# Designing a minibinder against a glycoside hydrolase family 16 protein

The binder covers a surface of β-strands and loops that mixes aromatic, aliphatic and acidic side chains, and it also meets a helix near the target's N-terminus. The target is a glycoside hydrolase family 16 protein from Acetobacteraceae.

Target sequence: MTRSISAIVERLRQRIVPAMAGGFVMLGIGWAGLWGASFGASPGDMIDLKGRTLIFDEEFDRLSVSPHGPDTVWSAHTPWGGDFGDAGFRDKEPGLPFSVRDGILRIEMRKAADGKWQSGLLSSSPGYGRGFTAPYGYFEMRARLPAGDGVWPAFWLDELTPAGSGKHSLEVDIIEHYGRFPAAYNTTVTEWNPKNSHENHSQMHIQPVPSGSLSQAFHTYGAEVTPQWVIFYFDRREIWRTPAPSRPLGGLDVLVDLGLGGGWPIDKAPSPAIMEVDYIRVYQSRKAP

Starting binder, 63 residues: MFVKFKGNLLLFGKPAFDREKGKQMKDDYMVHLIDLETNETLGFWNTTSKKDKKEFKEFKKTL

Computed backbone of the complex, before any changes:
């Protein structure tokens, strides 16, 4: 939902606003002071998975990946083929950027000998109408994220549409984490207009977490997508929800990647940086009463 | 990419992405204005749009 400048200015005038010096700062302390009020809804609202069919179950006992599918579970690139950020997403070679051990996927990002950064992305679909997609469901990743300035791990969903169709598409970013900000991660819902890529609409929630906690242990990151709501979960408890588009969704592609930079400096980025993924699961959505 | 606080408000800017070209834009941003008390997005601009770029410039003057 896009608001006019006049409406935004009016909402600002109605608030008690402490003066803050200009600067680019996201501190856990500031978030801690506001987090309780923002999270005043029940943090005990667990996702109810009882009786739901598991429609996609990647436990990483082995890795089925190729550059572009279609005969593997994962493709090593987005369906549209473009990389993003400051690392290239590479095809699998022995041990890099993907490896699997004891039911854990490792995505290893590193600076190669030539000075170029390499990392990995997995997509459940090589393109519209192929691979795994679902229009609705509960999508969950269990992962331990790398720490450090410049790392940019993500788990996200992208609605695939026929090439050239002009249809809007939905992106659900279940987690984008910027290692530069170790006390938070982002959830976002974006509707893209492919005929005018400059007129998209987007809603974002920034989730406070204990500083460094996302790299210290495995956590779950989830979103339930229904015809009415997109609902985000951290460790299976609801943290935020926003209305779903008032239209039927096409198939959502499931993506996981370890990006670099995302607009932040990379000069201190660790090499290697490792994202560990225990599983990616999709449950059939529960219909509302 | 930028993050800016003013009171209970947060501006979060991330590099804009052109889905048609499959490409991250160099000098343009998707910017969210977030109310940290209500956890609500109050405004959104994609500065690859001339309309949004102008509106965001005008909004910044009110901060």
């Amino acid at each position: 939902m896009t608001r006019s400048i006049s409406a935004i200015v009016e909402r600002l005038r109605q608030r008690i606003v402490p003066a803050m010096a200009g600067g680019f700062v996201m501190l856990g302390i500031g978030w801690a002071g506001l987090w309780g009020a923002s999270f005043g809804a029940s943090p005990g609202d667990m996702i109810d998975l009882k009786g739901r069919t598991l429609i996609f179950d990647e436990e990483f006992d082995r890795l089925s990946v190729s550059p572009h599918g279609p005969d593997t579970v994962w493709s090593a690139h987005t369906p549209w083929g473009g990389d993003f950020g400051d690392a290239g997403f590479r095809d699998k070679e022995p041990g890099l950027p993907f490896s699997v051990r004891d039911g854990i996927l490792r995505i290893e990002m590193r600076k190669a000998a030539d000075g170029k950064w390499q990392s990995g992305l997995l997509s459940s679909s090589p393109g519209y109408g192929r691979g795994f997609t679902a229009p609705y469901g509960y999508f969950e990743m269990r992962a331990r994220l790398p720490a450090g300035d410049g790392v940019w791990p993500a788990f996200w969903l992208d609605e695939l549409t026929p090439a050239g169709s002009g249809k809007h598409s939905l992106e659900v970013d279940i987690i984008e984490h910027y290692g530069r900000f170790p006390a938070a991660y982002n959830t976002t819902v974006t509707e893209w207009n492919p005929k005018n890529s400059h007129e998209n609409h987007s809603q974002m929630h920034i989730q406070p977490v204990p500083s460094g906690s996302l790299s210290q242990a495995f956590h779950t990151y989830g979103a339930e997508v229904t015809p009415q709501w997109v609902i985000f979960y951290f460790d299976r408890r609801e943290i935020w929800r926003t209305p779903a588009p008032s239209r039927p969704l096409g198939g959502l592609d499931v993506l996981v990647d370890l990006g670099l930079g995302g607009g932040w400096p990379i000069d201190k980025a660790p090499s290697p940086a490792i994202m560990e993924v225990d599983y990616i699961r999709v449950y059939q959505s529960r219909k509302a009463p | 990419m930028f993050v800016k606080f003013k009171g209970n408000l947060l501006l979060f800017g991330k590099p804009a992405f052109d889905r048609e070209k499959g490409k991250q834009m160099k000098d343009d941003y998707m910017v969210h204005l977030i109310d940290l008390e209500t956890n609500e997005t109050l405004g959104f601009w994609n500065t690859t749009s001339k309309k949004d770029k102008k509106e965001f410039k005008e909004f910044k003057k009110t901060l």

However plausible, the structures and binding effects described here are computed, not measured. Each design is made from the working design, the best so far, and compared with it. All mutations are in the binder.

## Phe44His

Phe44, in strand 5, rests against target Asn200, His201 and Ser202. Honestly, the Phe44His mutant looks like a step backward in predicted binding. Histidine keeps only the Ser202 contact, suggesting that a smaller, more polar ring covers this stretch less well. Phe44 stays.

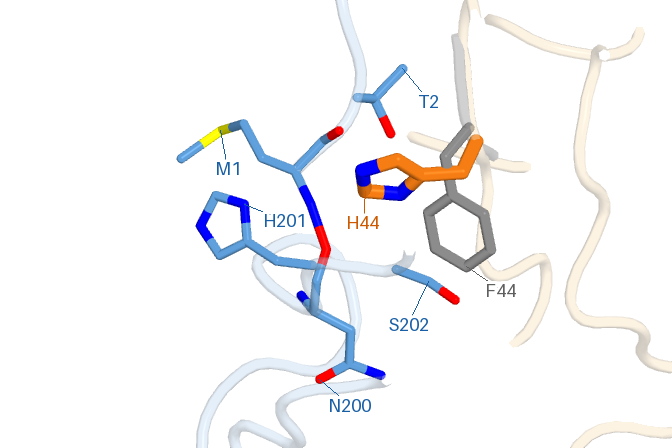
Phe44His with target Asn200, His201 and Ser202; close-ups show the old side chain in gray, the new one in orange and target residues in blue. Each close-up shows one of several predicted models, with close polar atoms joined by dashes; the text counts only contacts that most of the models share.

## Gly7Trp

Gly7 sits in a loop with no lasting target contact. With Gly7Trp, the binder is predicted to grip the target about the same. The binder settles differently, but the large ring finds no steady partner, and the mutation is dropped.

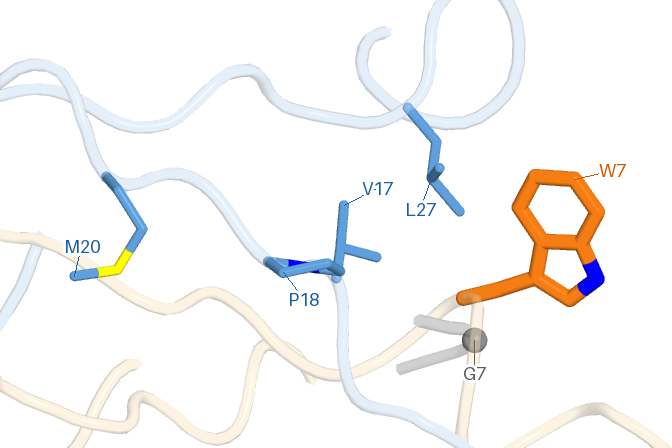
Gly7Trp with target Val17, Pro18, Met20 and Leu27.

## Phe5Lys, Gln24Tyr and Glu37Asp

Phe5 in strand 1 grazes target Trp31, Gln24 in strand 3 hydrogen-bonds to the backbone of target Gly85, and loop residue Glu37 brushes target Arg15. Modelled binding is essentially unaffected by Phe5Lys, Gln24Tyr and Glu37Asp together.

Lys5 meets target Leu34, Tyr24 gives up the hydrogen bond, and Asp37 has no regular partner. Gains and losses may cancel as the binder moves. The set is not kept.

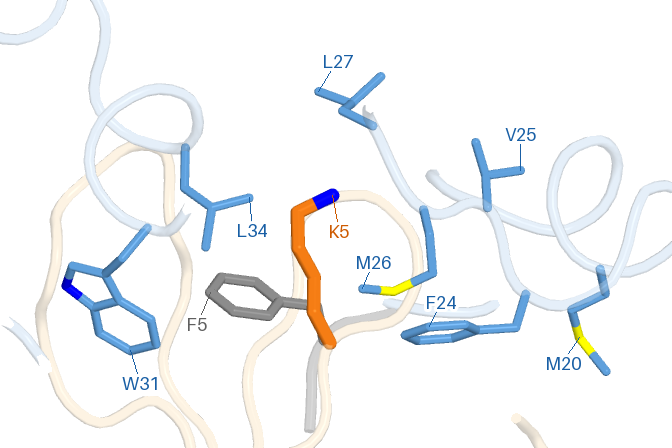
Phe5Lys with target Met26, Trp31 and Leu34.

## Phe5Leu, Phe12Tyr and Glu55Met

Phe5 skims target Trp31, Phe12 in strand 2 lies against target Tyr178 and Met204, and Glu55 in the helix contacts target Ile5. If Phe5Leu, Phe12Tyr and Glu55Met were made, binding would be expected to stay about the same.

Tyr12 trades the Tyr178 contact for a hydrogen bond to target Asn186, perhaps an even exchange, while Leu5 and Met55 hardly engage. The working design is unchanged.

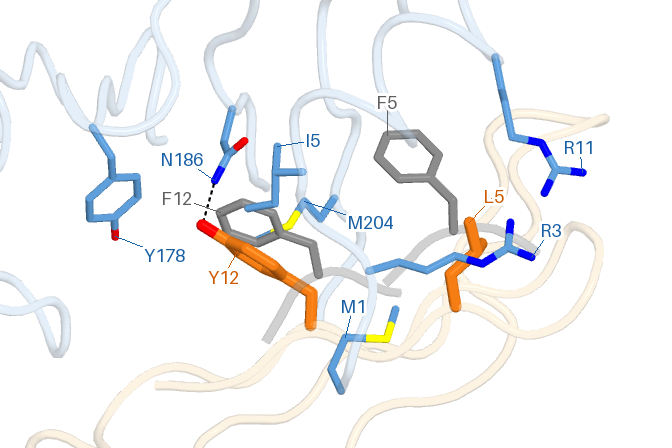
Phe12Tyr and Phe5Leu with target Tyr178, Asn186 and Met204.

## Gly7Ala

Gly7 has no consistent partner on the target. The Gly7Ala mutant looks like a wash in the prediction and is set aside. Like tryptophan, alanine finds nothing to hold, so this loop position probably contributes little.

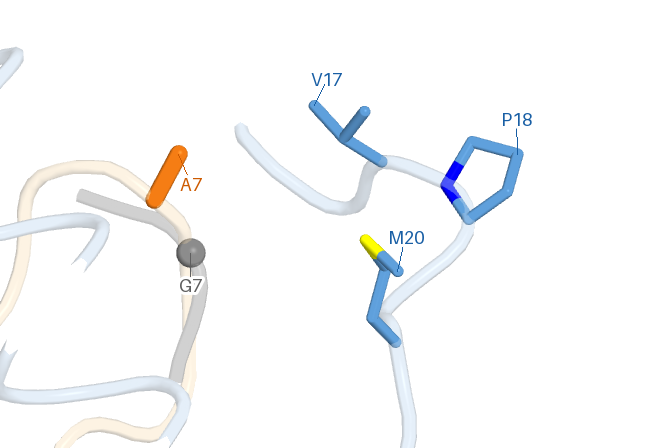
Gly7Ala with target Val17, Pro18 and Met20.

## Val3Phe and Trp45Ile

Val3 in strand 1 leans on target Trp264, and Trp45 in strand 5 on target Ile8. With Val3Phe and Trp45Ile, the binder's predicted grip is worse.

In the repositioned binder, Phe3 only brushes target Phe181 and Trp264, and Ile45 loses Ile8. Poorer hydrophobic packing at either site could be responsible. Neither mutation is kept.

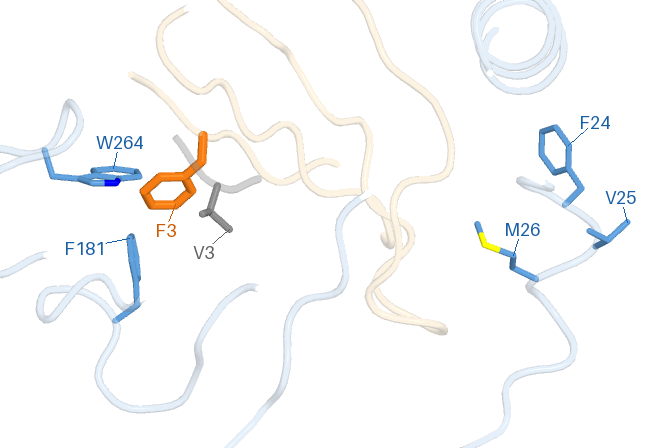
Val3Phe with target Phe181 and Trp264.

## Asn39Leu

Here Asn39Leu is examined, at a strand 5 position in faint contact with target Ser38, His205 and Ile206. Predicted binding is enhanced by it.

Leu39 nestles against target Ile206 and Pro208, and its backbone hydrogen-bonds to that of Ile206. A nonpolar side chain likely suits this patch and helps the binder's strand pair with the target's. Asn39Leu joins the working design.

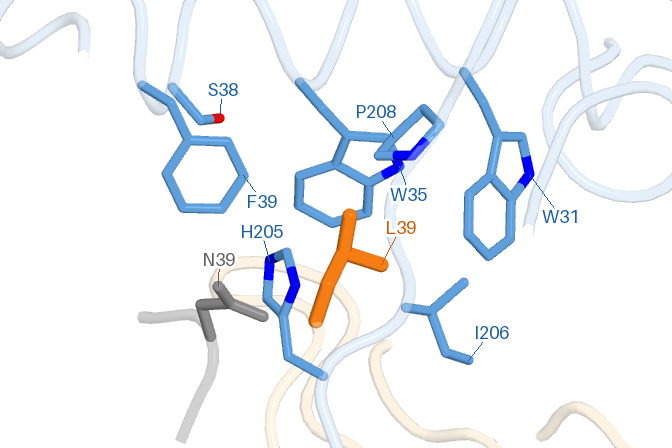
Asn39Leu with target His205, Ile206 and Pro208.

## Glu37Asp, Asn46Asp and Lys51Glu

Glu37 now grazes target Ser38, Asn46 in strand 5 just reaches target Ser197 and Asn200, and Lys51 in the helix has no stable contact. If Glu37Asp, Asn46Asp and Lys51Glu were made, binding would be expected to improve.

Asp46 hydrogen-bonds to target Asn200 and Glu51 to target His198, while Asp37 lightly meets target Arg15. As the binder adjusts, its Thr48 and Ser49 form hydrogen bonds to target Ser197. Better polar pairing with this target loop may explain the gain, though no mutation can be singled out. All three are carried forward.

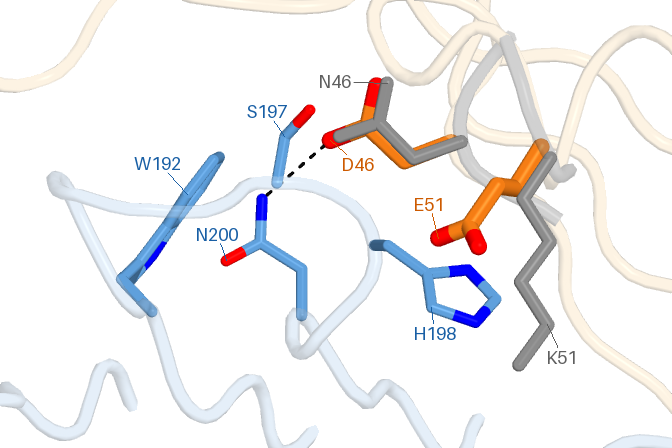
Asn46Asp and Lys51Glu with target Ser197, His198 and Asn200.

## Arg19Glu and Asp52Glu

Loop residue Arg19 forms salt bridges with target Asp158 and Glu171 and lies against target Trp192. Asp52 in the helix hydrogen-bonds to target His198. The Arg19Glu, Asp52Glu mutant looks like a step backward in the model.

Glu52 preserves the His198 contacts, and Glu19 still meets Trp192, but the salt bridges vanish. Placing a negative charge beside the target's carboxylates is the likely cost. The pair is dropped.

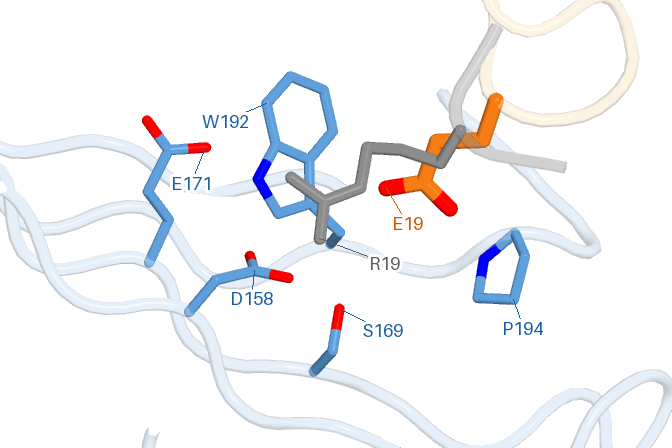
Arg19Glu with target Asp158, Glu171 and Trp192.

## Thr48Gln and Glu58Lys

Loop residue Thr48 hydrogen-bonds to target Ser197, whereas Glu58 in the helix makes no lasting contact. With Thr48Gln and Glu58Lys, the computed grip is about the same. Gln48 only skims Ser197 and Lys58 remains unengaged, so that hydrogen bond seems dispensable. Neither mutation is adopted.

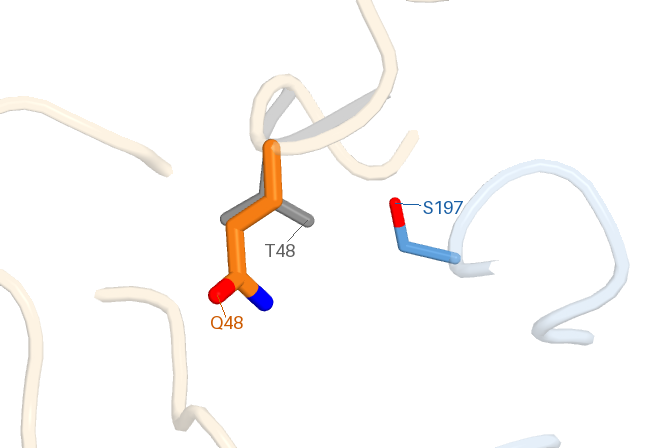
Thr48Gln with target Ser197.

## Asp52Glu

Here Asp52Glu is examined alone, replacing an aspartate that both touches and hydrogen-bonds to target His198. Predicted binding is largely unaffected. Glutamate keeps both interactions, which points to Arg19Glu as the cause of the earlier pair's decline. Asp52 stays.

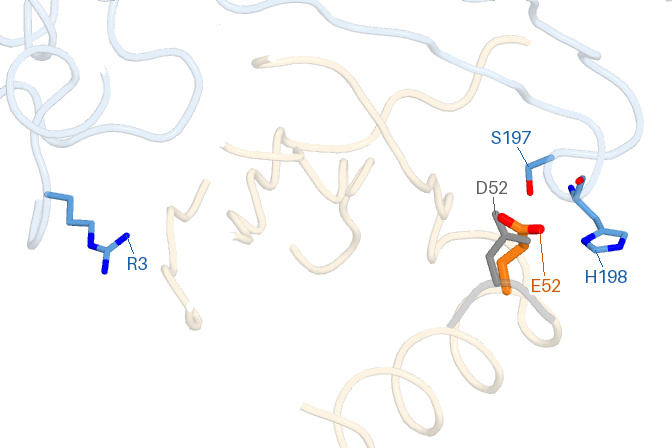
Asp52Glu with target Arg3, Ser197 and His198.

## Glu51Ile and Asp52Gly

Helix residues Glu51 and Asp52 both hydrogen-bond to target His198. If Glu51Ile and Asp52Gly were made, predicted binding would be more or less untouched.

Ile51 still rests on His198 and Gly52 scarcely reaches it, with neither forming a hydrogen bond. These bonds therefore appear unnecessary, a caution against crediting Glu51 for the earlier gain. The working design keeps both acids.

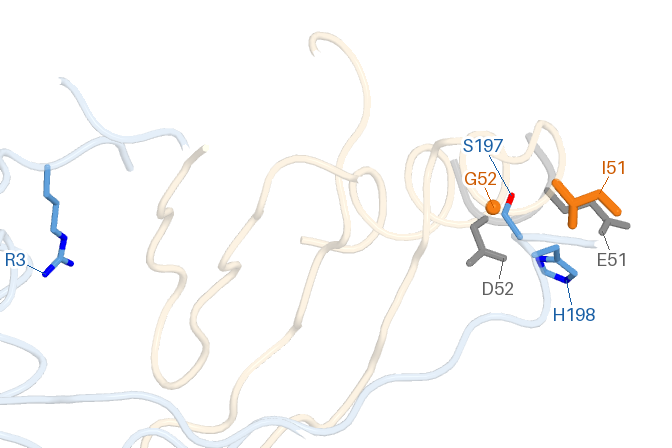
Glu51Ile and Asp52Gly with target Ser197 and His198.

## Met1Ser and Val3Leu

The binder's N-terminal Met1 lies across target Tyr178, Gly262, Gly263 and Trp264, and Val3 also contacts Trp264. Honestly, the Met1Ser, Val3Leu mutant looks like an improvement in predicted binding.

Ser1 hydrogen-bonds to the target backbone at Gly262 and Gly263, while Leu3 engages target Phe181 as well as Trp264. Serine plausibly suits the exposed backbone, and leucine may reach farther than valine while fitting more easily than a rigid phenylalanine ring. Their separate contributions are unknown, and both are carried forward.

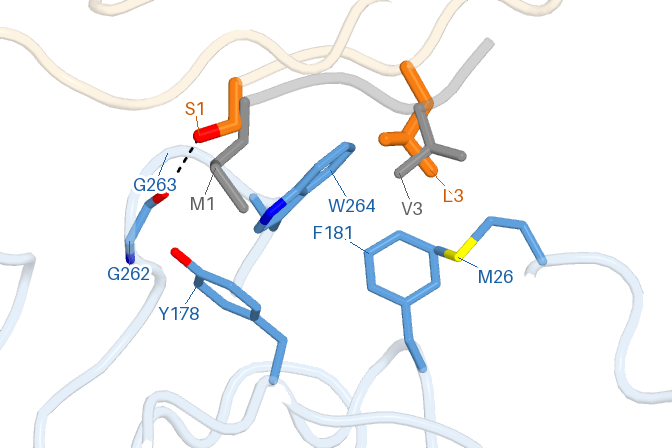
Met1Ser and Val3Leu with target Phe181, Gly262, Gly263 and Trp264.

## His32Arg, Glu40Lys and Thr41Val

His32 in strand 4 covers target Ser202, Gln203 and Met204. In strand 5, Glu40 contacts target His205 and hydrogen-bonds to target Trp240, while Thr41 touches Gln203 and hydrogen-bonds to the Met204 backbone. With His32Arg, Glu40Lys and Thr41Val, the binder is predicted to grip far worse.

Arg32 hydrogen-bonds to Ser202 but loses Gln203, Lys40 disengages, and Val41 touches Met204 without bonding to it. Together they probably disturb the fit along this target strand. None is kept.

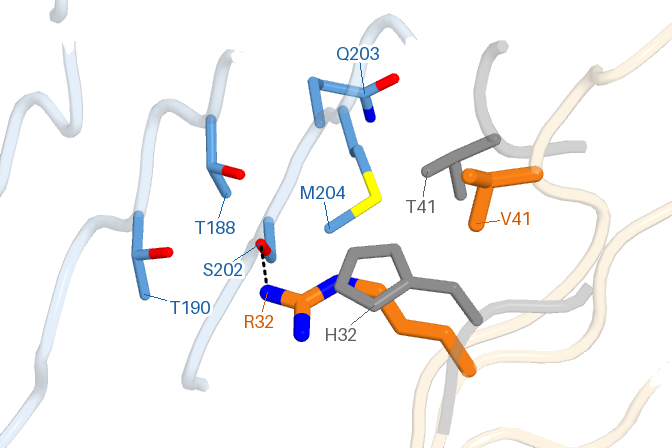
His32Arg and Thr41Val with target Ser202, Gln203 and Met204.

## Leu3Val and His32Arg

Leu3 sits against target Phe181 and Trp264, and His32 against target Ser202 through Met204. Modelled binding is greatly diminished by Leu3Val and His32Arg together.

Val3 loses Phe181, and Arg32 again bonds to Ser202 while losing Gln203. The binder moves, and its Leu39 no longer nestles against target Ile206. His32Arg is common to both large declines, suggesting that a long, charged side chain fits poorly here, although it is never tested alone. Both mutations are dropped.

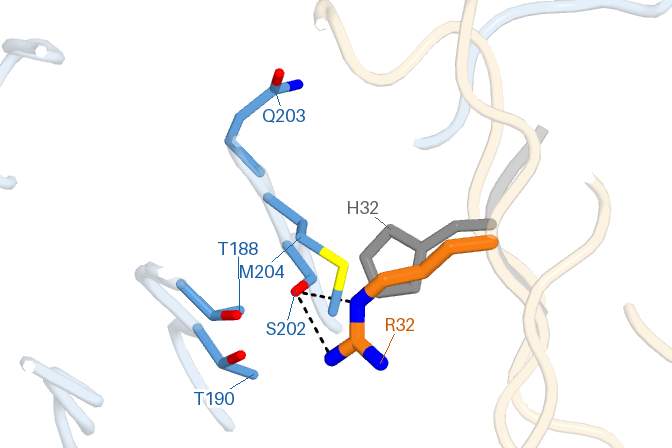
His32Arg with target Thr188, Thr190, Ser202, Gln203 and Met204.

## The final design

The best design carries Met1Ser, Val3Leu, Glu37Asp, Asn39Leu, Asn46Asp and Lys51Glu. It is predicted to bind far better than the starting binder, and its interface is modelled with confidence.

Final sequence: SFLKFKGNLLLFGKPAFDREKGKQMKDDYMVHLIDLDTLETLGFWDTTSKEDKKEFKEFKKTL

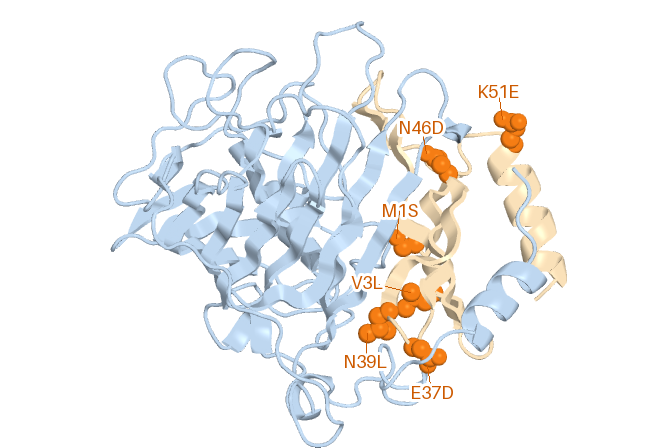
The final complex, with the target in pale blue, the binder in pale orange and side chains that differ from the start as orange spheres.

## What this target wants from a binder

The predictions favor a close fit along target Asn200 to Pro208. Binder Leu39, a nonpolar side chain beside target Ile206 and Pro208, has direct support, as does phenylalanine over histidine at binder position 44. Combined mutations argue for keeping the compact ring of His32 and the hydrogen-bonding Glu40 and Thr41.

Elsewhere, the predictions favor a positive Arg19 facing target Asp158 and Glu171, and a small polar Ser1 with an aliphatic Leu3 around target Trp264. Hydrogen-bonding groups such as Asp46 appear to suit the target loop around Asn200. Binder positions 7, 48, 51, 52 and 58 seem tolerant.

The changes to avoid in the binder, as far as the predictions show, are an acid at 19, arginine at 32, histidine at 44, Val3Phe combined with Trp45Ile, and mutations that loosen strand 5 from the target backbone.